# Side-chain changes in a minibinder directed at translation initiation factor 2 subunit beta

A tyrosine on a helix near the N terminus, with methionine and leucine side chains close by, marks the binding site on translation initiation factor 2 subunit beta from Thermoprotei. All structures and binding changes here are computed predictions, not measurements.

Target: MSSEKEYVEMLDRLYSKLPEKGRKEGTQSLPNMIILNIGNTTIIRNFAEYCDRIRREDKICMKYLLKELAAPGNVDDKGELVIQGKFSSQVINTLMERFLKAYVECSTCKSLDTILKKEKKSWYIVCLACGAQTPVKPL

Starting 63-residue binder: SLRLMRRMRRFLREFERFVSDVERELEENGGEVDLERVMRRLRKFMRRFRRLMEEERREAAAQ

The two are predicted to dock like this:
Amino acid sequence: MSSEKEYVEMLDRLYSKLPEKGRKEGTQSLPNMIILNIGNTTIIRNFAEYCDRIRREDKICMKYLLKELAAPGNVDDKGELVIQGKFSSQVINTLMERFLKAYVECSTCKSLDTILKKEKKSWYIVCLACGAQTPVKPL
Amino acid sequence: SLRLMRRMRRFLREFERFVSDVERELEENGGEVDLERVMRRLRKFMRRFRRLMEEERREAAAQ
Repeated sequence: MSSEKEYVEMLDRLYSKLPEKGRKEGTQSLPNMIILNIGNTTIIRNFAEYCDRIRREDKICMKYLLKELAAPGNVDDKGELVIQGKFSSQVINTLMERFLKAYVECSTCKSLDTILKKEKKSWYIVCLACGAQTPVKPL
Repeated sequence: SLRLMRRMRRFLREFERFVSDVERELEENGGEVDLERVMRRLRKFMRRFRRLMEEERREAAAQ
């Protein structure tokens, strides 16, 4: 039995016993981002968790978001993204939706169950649901 | 490589133990568990697995 198959079977075993809130959410349902404005900063408290759910490094998600906001920021030790500047949750959610479509969603089957493959100067979305590989611009 | 295979097998043992511990906790507590703690821990395992799979693909491409 391949290591990936064994892993998936154990993951399914765990999800089958957890309350419905945990089922399917790790691959197809995303948590809402918890966005706070404190002074002149915007904080996304569950940023690292959100990035893990879509199988992306928090640094990549952060780089996209900060570039689009034209603002500096950093992920702290708690996994929270701290952005300099006041930004509405509507702006943050809109930009993250654009990120999902550009760098996470499989263009073939529309699944979010994908990984990002980096080969030299080329980046690809690899769909775990249908196997399609889609080139994307490196960040 | 044998090194990557050993790391994957160690990961799988640790993950299986984690799953079993959660199952035991659920049985002992009448189907209740600290879901936030479990999901936080699970997320760490998922990130480790992703990294191992990426390393395996990189080694295969370098041949």

The binder has two helices, whose F11, L12, F15 and F49 gather around that tyrosine, target Y7. Further along, binder L42 lies against target L11, L14 and Y15, while binder E16 and E23 form salt bridges with target R13. Each mutant is made from, and compared with, the best design so far, called the parent.

## 1. L26->I and L35->E

Binder L26 rests on target K17, and binder L35 on target L18. The binder is altered at both positions, and its predicted grip tightens. I26 keeps the K17 contact, while E35 meets target P19 and K21 and forms a salt bridge with R98. Elsewhere, binder V19, M39 and M46 gain contacts with target R13, Y15 and F87, respectively. The charge pair may help, but neither mutation is tested alone. Both are carried forward.

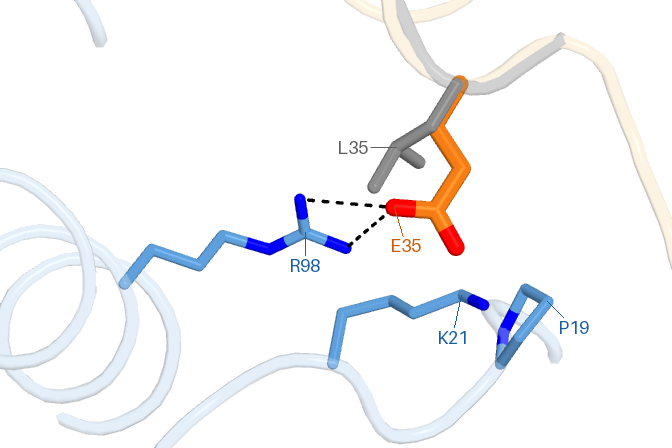
Binder L35->E, with the old side chain gray, the new one orange, and target P19, K21 and R98 blue. Throughout, dashed lines are the polar contacts of just the one model drawn; the text counts only contacts that most of the models share.

## 2. R57->K

Binder R57, late in helix 2, touches and hydrogen-bonds to target N40. The outcome of R57->K is a predicted loss of binding. K57 finds no lasting partner, perhaps because lysine lacks arginine's reach. The parent is retained.

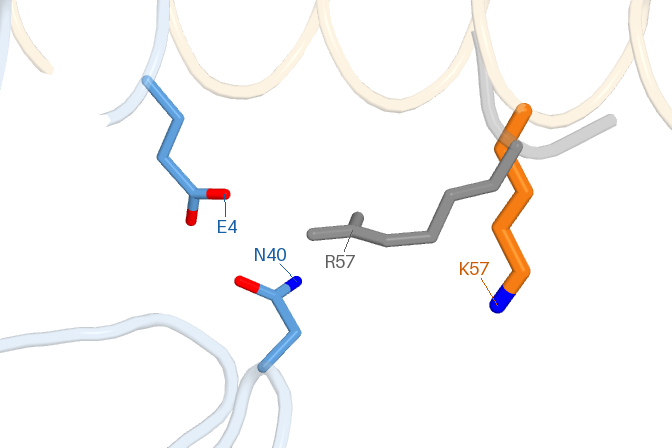
Binder R57->K with target E4 and N40.

## 3. F49->M and R57->F

In helix 2, binder F49 lies against target E4 and Y7, and binder R57 bonds to target N40. Grafting both mutations onto the parent greatly loosens its modelled grip. The mutant cannot be placed reliably on the target, so its contacts are unknown. Losing the ring beside Y7 may matter, though either mutation could be responsible. Neither is kept.

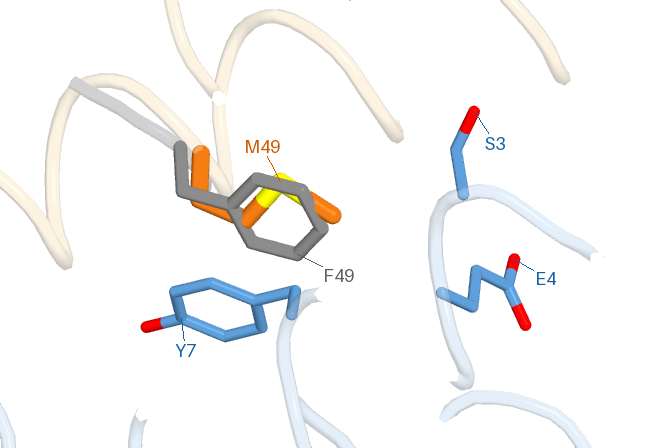
Binder F49->M with target S3, E4 and Y7.

## 4. E16->F

Binder E16, in helix 1, touches target M10 and pairs with R13. With E16->F, predicted binding is much weaker than the parent's. F16 still touches M10 but cannot form the salt bridge, and the hydrogen bond from binder S20 to R13 is among the other losses. Target R13 probably needs polar partners, and E16 stays.

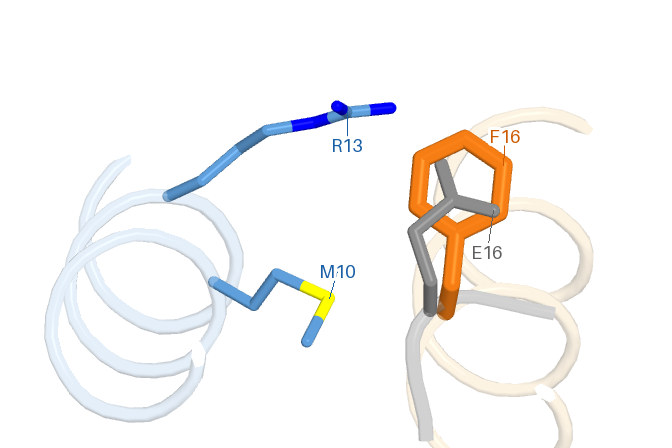
Binder E16->F with target M10 and R13.

## 5. M46->F

Binder M46, midway along helix 2, sits among target L11, L69 and F87. It is altered to phenylalanine, and the predicted grip loosens. F46 keeps those neighbors and adds target E68, but binder M39 loses target Y15. A rigid ring may fit this hydrophobic patch less well than flexible methionine, which is retained.

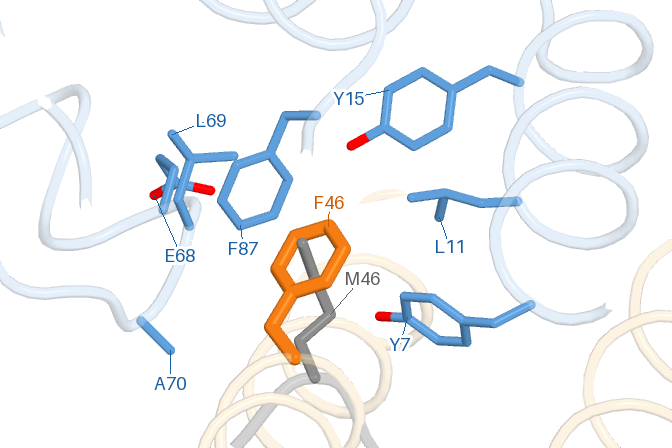
Binder M46->F with target residues including L11, E68, L69 and F87.

## 6. F49->L

Binder F49, which contacts target E4 and Y7, now changes alone. The outcome of F49->L is a large loss of predicted binding, and the mutant is discarded. No trustworthy bound arrangement emerges. Since leucine is also hydrophobic, the size or flat face of phenylalanine seems important, consistent with mutant 3.

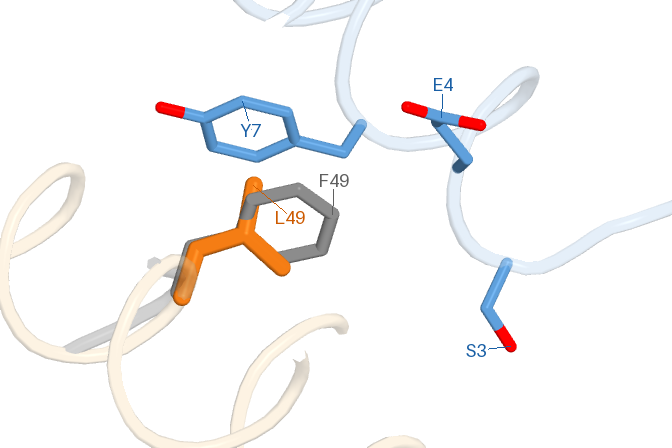
Binder F49->L, laid onto the parent's pose, with target S3, E4 and Y7.

## 7. R43->H

Binder R43, in helix 2, forms a salt bridge with target E68. Grafting R43->H onto the parent sharply loosens its computed grip. H43 makes no stable contact, and binder E35, M46 and M53 lose target K21, F87 and E4, respectively. Histidine is short and mostly neutral, which likely prevents it from replacing the bridge. R43 stays.

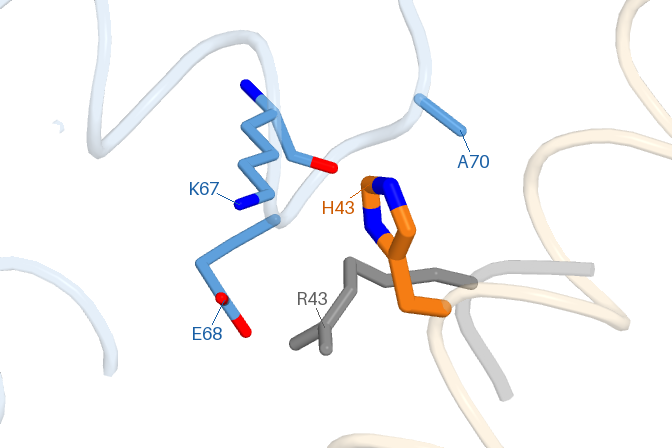
Binder R43->H with target K67, E68 and A70.

## 8. R43->L

Leucine now replaces the binder arginine that pairs with target E68. Relative to the parent, predicted binding is weakened. L43 has no steady partner, and the losses extend to the salt bridge between binder E35 and target R98. A hydrophobic side chain apparently cannot substitute for the charge pair, and the mutation is dropped.

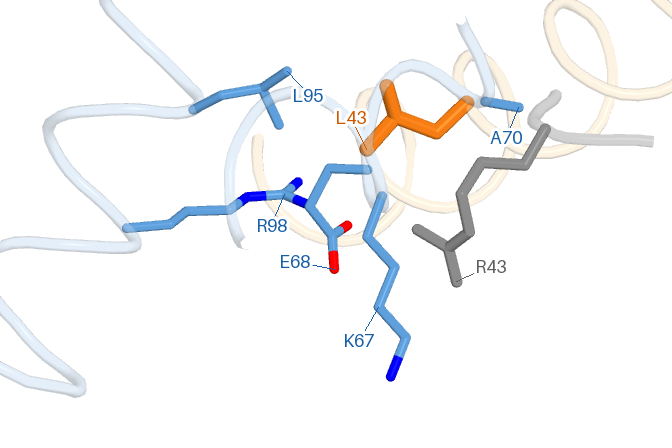
Binder R43->L with target residues including E68, A70 and R98.

## 9. M39->F

Binder M39, in helix 2, touches target Y15. The binder is altered by M39->F, and its predicted grip becomes much tighter. F39 keeps Y15 and also reaches target L18 and R98, although binder E35 loses target K21. The broad ring plausibly fills space between these side chains that methionine leaves open. This mutant becomes the parent.

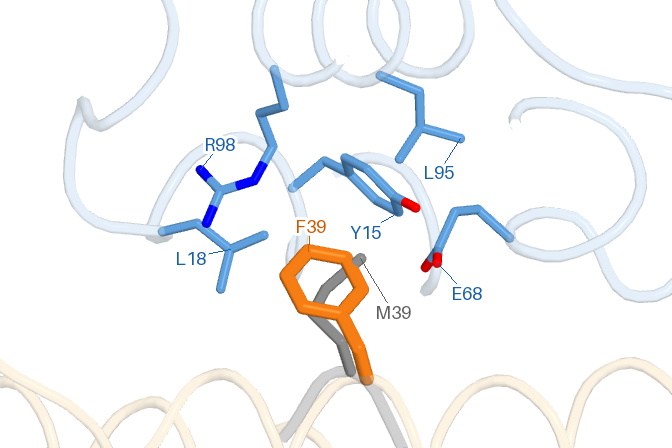
Binder M39->F with target residues including Y15, L18 and R98.

## 10. L42->V and R43->Y

Binder L42 contacts target L11, L14 and Y15, while binder R43 pairs with target E68 and touches A70. The outcome of the two mutations is a large predicted loss of binding. V42 no longer reaches L11, Y43 holds no steady contact, and the binder shifts, breaking its salt bridges to target K21 and R98. Shorter reach and lost charge may both contribute. Neither mutation is kept.

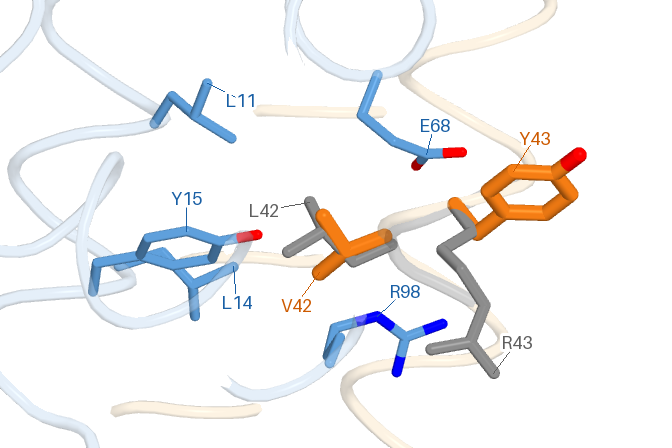
Binder L42->V and R43->Y with target L11, L14, Y15, E68 and R98.

## 11. R50->I

Binder R50, in helix 2, hydrogen-bonds to the backbone of target A70 and rests on P72. Introducing R50->I greatly loosens the modelled grip. The binder moves, with I50 meeting target I115 and binder M46 meeting target L128. Isoleucine's side chain cannot hydrogen-bond, so an anchor to the target loop is probably lost. R50 is retained.

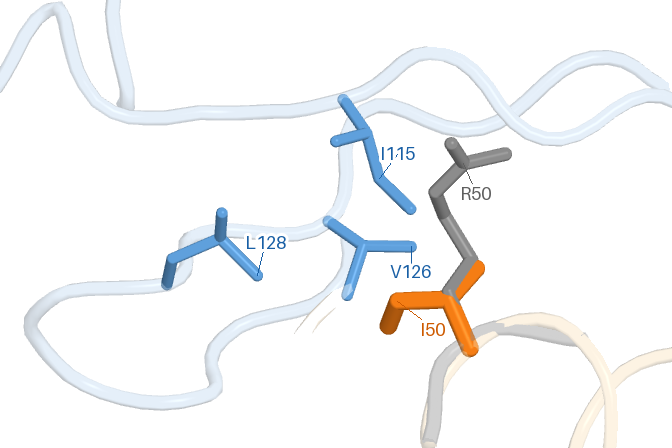
Binder R50->I in the mutant's pose, with target I115, V126 and L128.

## 12. M46->R

Arginine replaces binder M46, the neighbor of target L11, L69 and F87. Predicted binding falls far below the parent's. R46 leaves those residues and hydrogen-bonds to target Y15, while binder R50 loses its bond to target A70. The hydrophobic patch likely cannot accommodate a charge, and M46 stays.

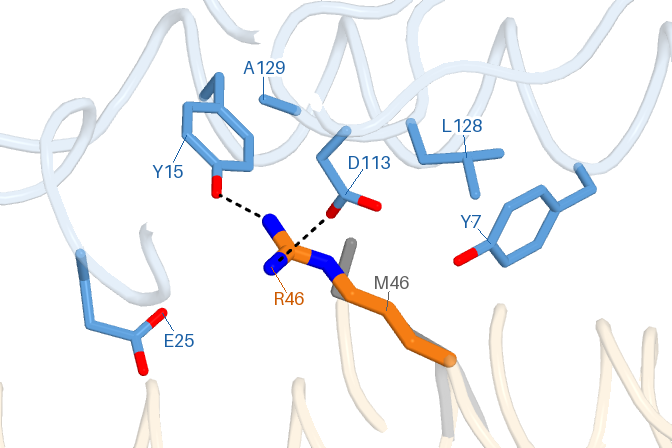
Binder M46->R in the mutant's pose, with target residues including Y7, Y15 and L128.

## 13. L2->S and R41->V

Neither binder L2, in helix 1, nor R41, in helix 2, steadily touches the target. Both are altered, and the predicted grip loosens. The new residues also lack stable partners, so contacts do not explain the result. Serine and valine generally favor helices less than the residues they replace, which might contribute. The parent stands.

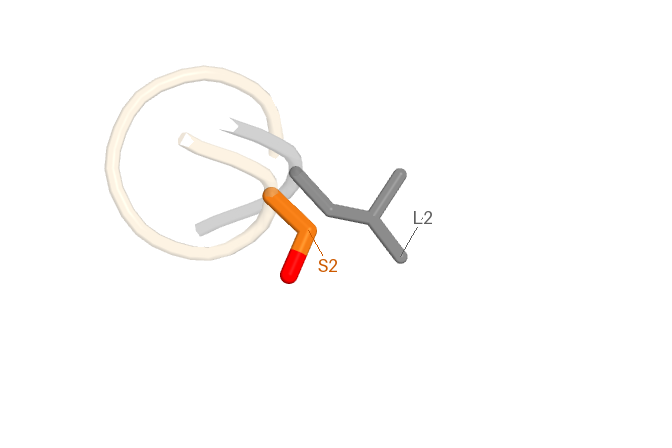
Binder L2->S, with no target residue near enough to draw.

## 14. R43->K and M53->I

Binder R43 engages target E68 and A70, and binder M53, further along helix 2, touches target E4. The outcome of this pair is a large loss of computed binding. K43 preserves the E68 salt bridge but loses A70, and I53 still touches E4. Binder E32 and V33 lose target K21 and P19, although contacts form elsewhere. Charge alone may be insufficient at position 43, but M53->I could equally be responsible. Both are dropped.

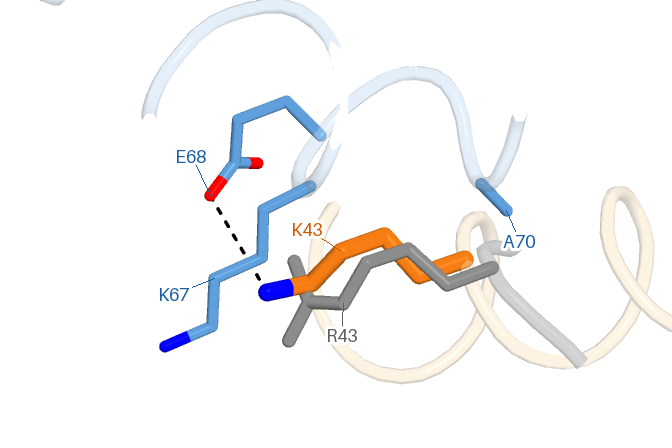
Binder R43->K with target K67, E68 and A70.

## 15. R57->E

In the current parent, binder R57 only grazes target N40. Grafting R57->E onto it improves the predicted grip. E57 likewise just brushes N40, and binder V33 loses target P19, so contacts do not account for the gain. Reducing the positive charge of an arginine-rich helix might help, something the lysine of mutant 2 would not do. E57 is carried forward.

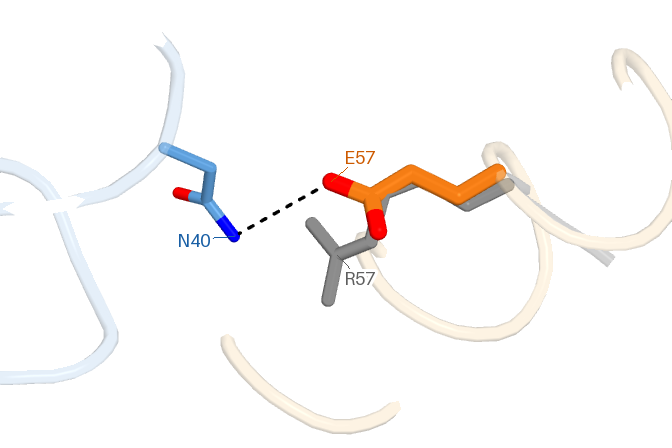
Binder R57->E with target N40.

## 16. I26->Y

Binder I26, late in helix 1, lies against target K17. With I26->Y, predicted binding is greatly weakened relative to the parent. Y26 still touches K17, but binder S20 and E23 lose contacts with target R13, and binder R43 loses target A70. The bulky ring may disturb the seating of the helices. I26 is retained.

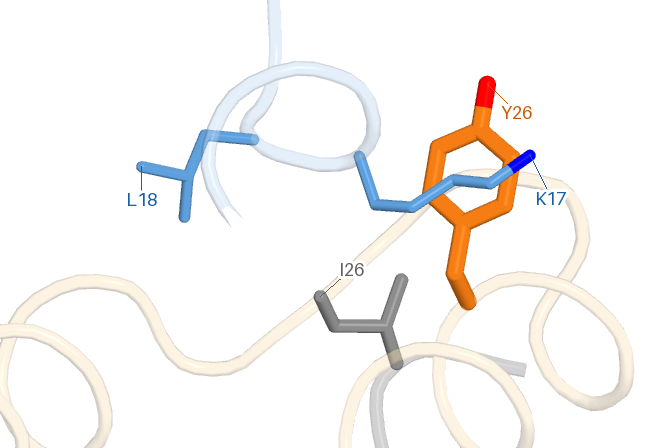
Binder I26->Y with target K17 and L18.

## The final design and the target's preferences

The best design is mutant 15, which carries L26->I, L35->E, M39->F and R57->E and is predicted to bind far better than the starting binder.

Final binder: SLRLMRRMRRFLREFERFVSDVEREIEENGGEVDEERVFRRLRKFMRRFRRLMEEEEREAAAQ

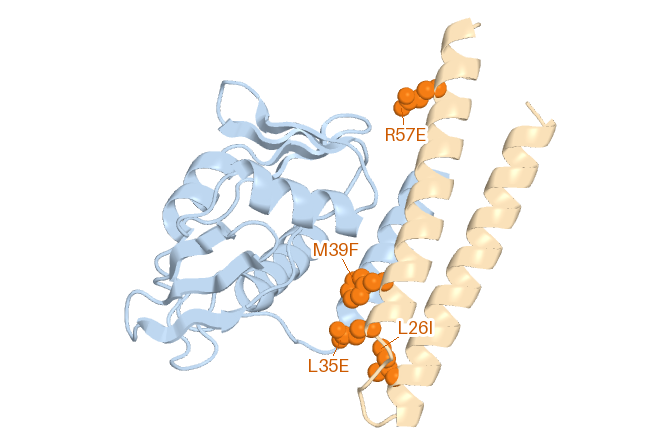
The final complex, with the target pale blue, the binder pale orange and the mutated side chains as orange spheres.

The predictions favor a hydrophobic face against target Y7, M10, L11, L14 and Y15. Binder F11, L12, F15, V19 and L42 supply much of it, though none is varied alone. The clearest preferences are for phenylalanine at binder position 49, beside target Y7, and at 39, among target Y15, L18 and R98. Binder position 46 favors flexible, uncharged methionine against target L11, L69 and F87.

Around this core, the predictions favor matched polar partners. Binder E16 pairs with target R13, supported by binder S20 and E23. Arginines at binder positions 43 and 50 reach target E68 and the A70 backbone, respectively. Binder E32 and E35 pair with target K21 and R98, although their separate contributions are untested, and glutamate is preferred at the peripheral binder position 57.

The changes to avoid in the binder, according to the predictions, are removing the ring at 49, placing a ring or a positive charge at 46, enlarging 26 to tyrosine, and trading the charged side chains at 16, 43 or 50 for neutral ones.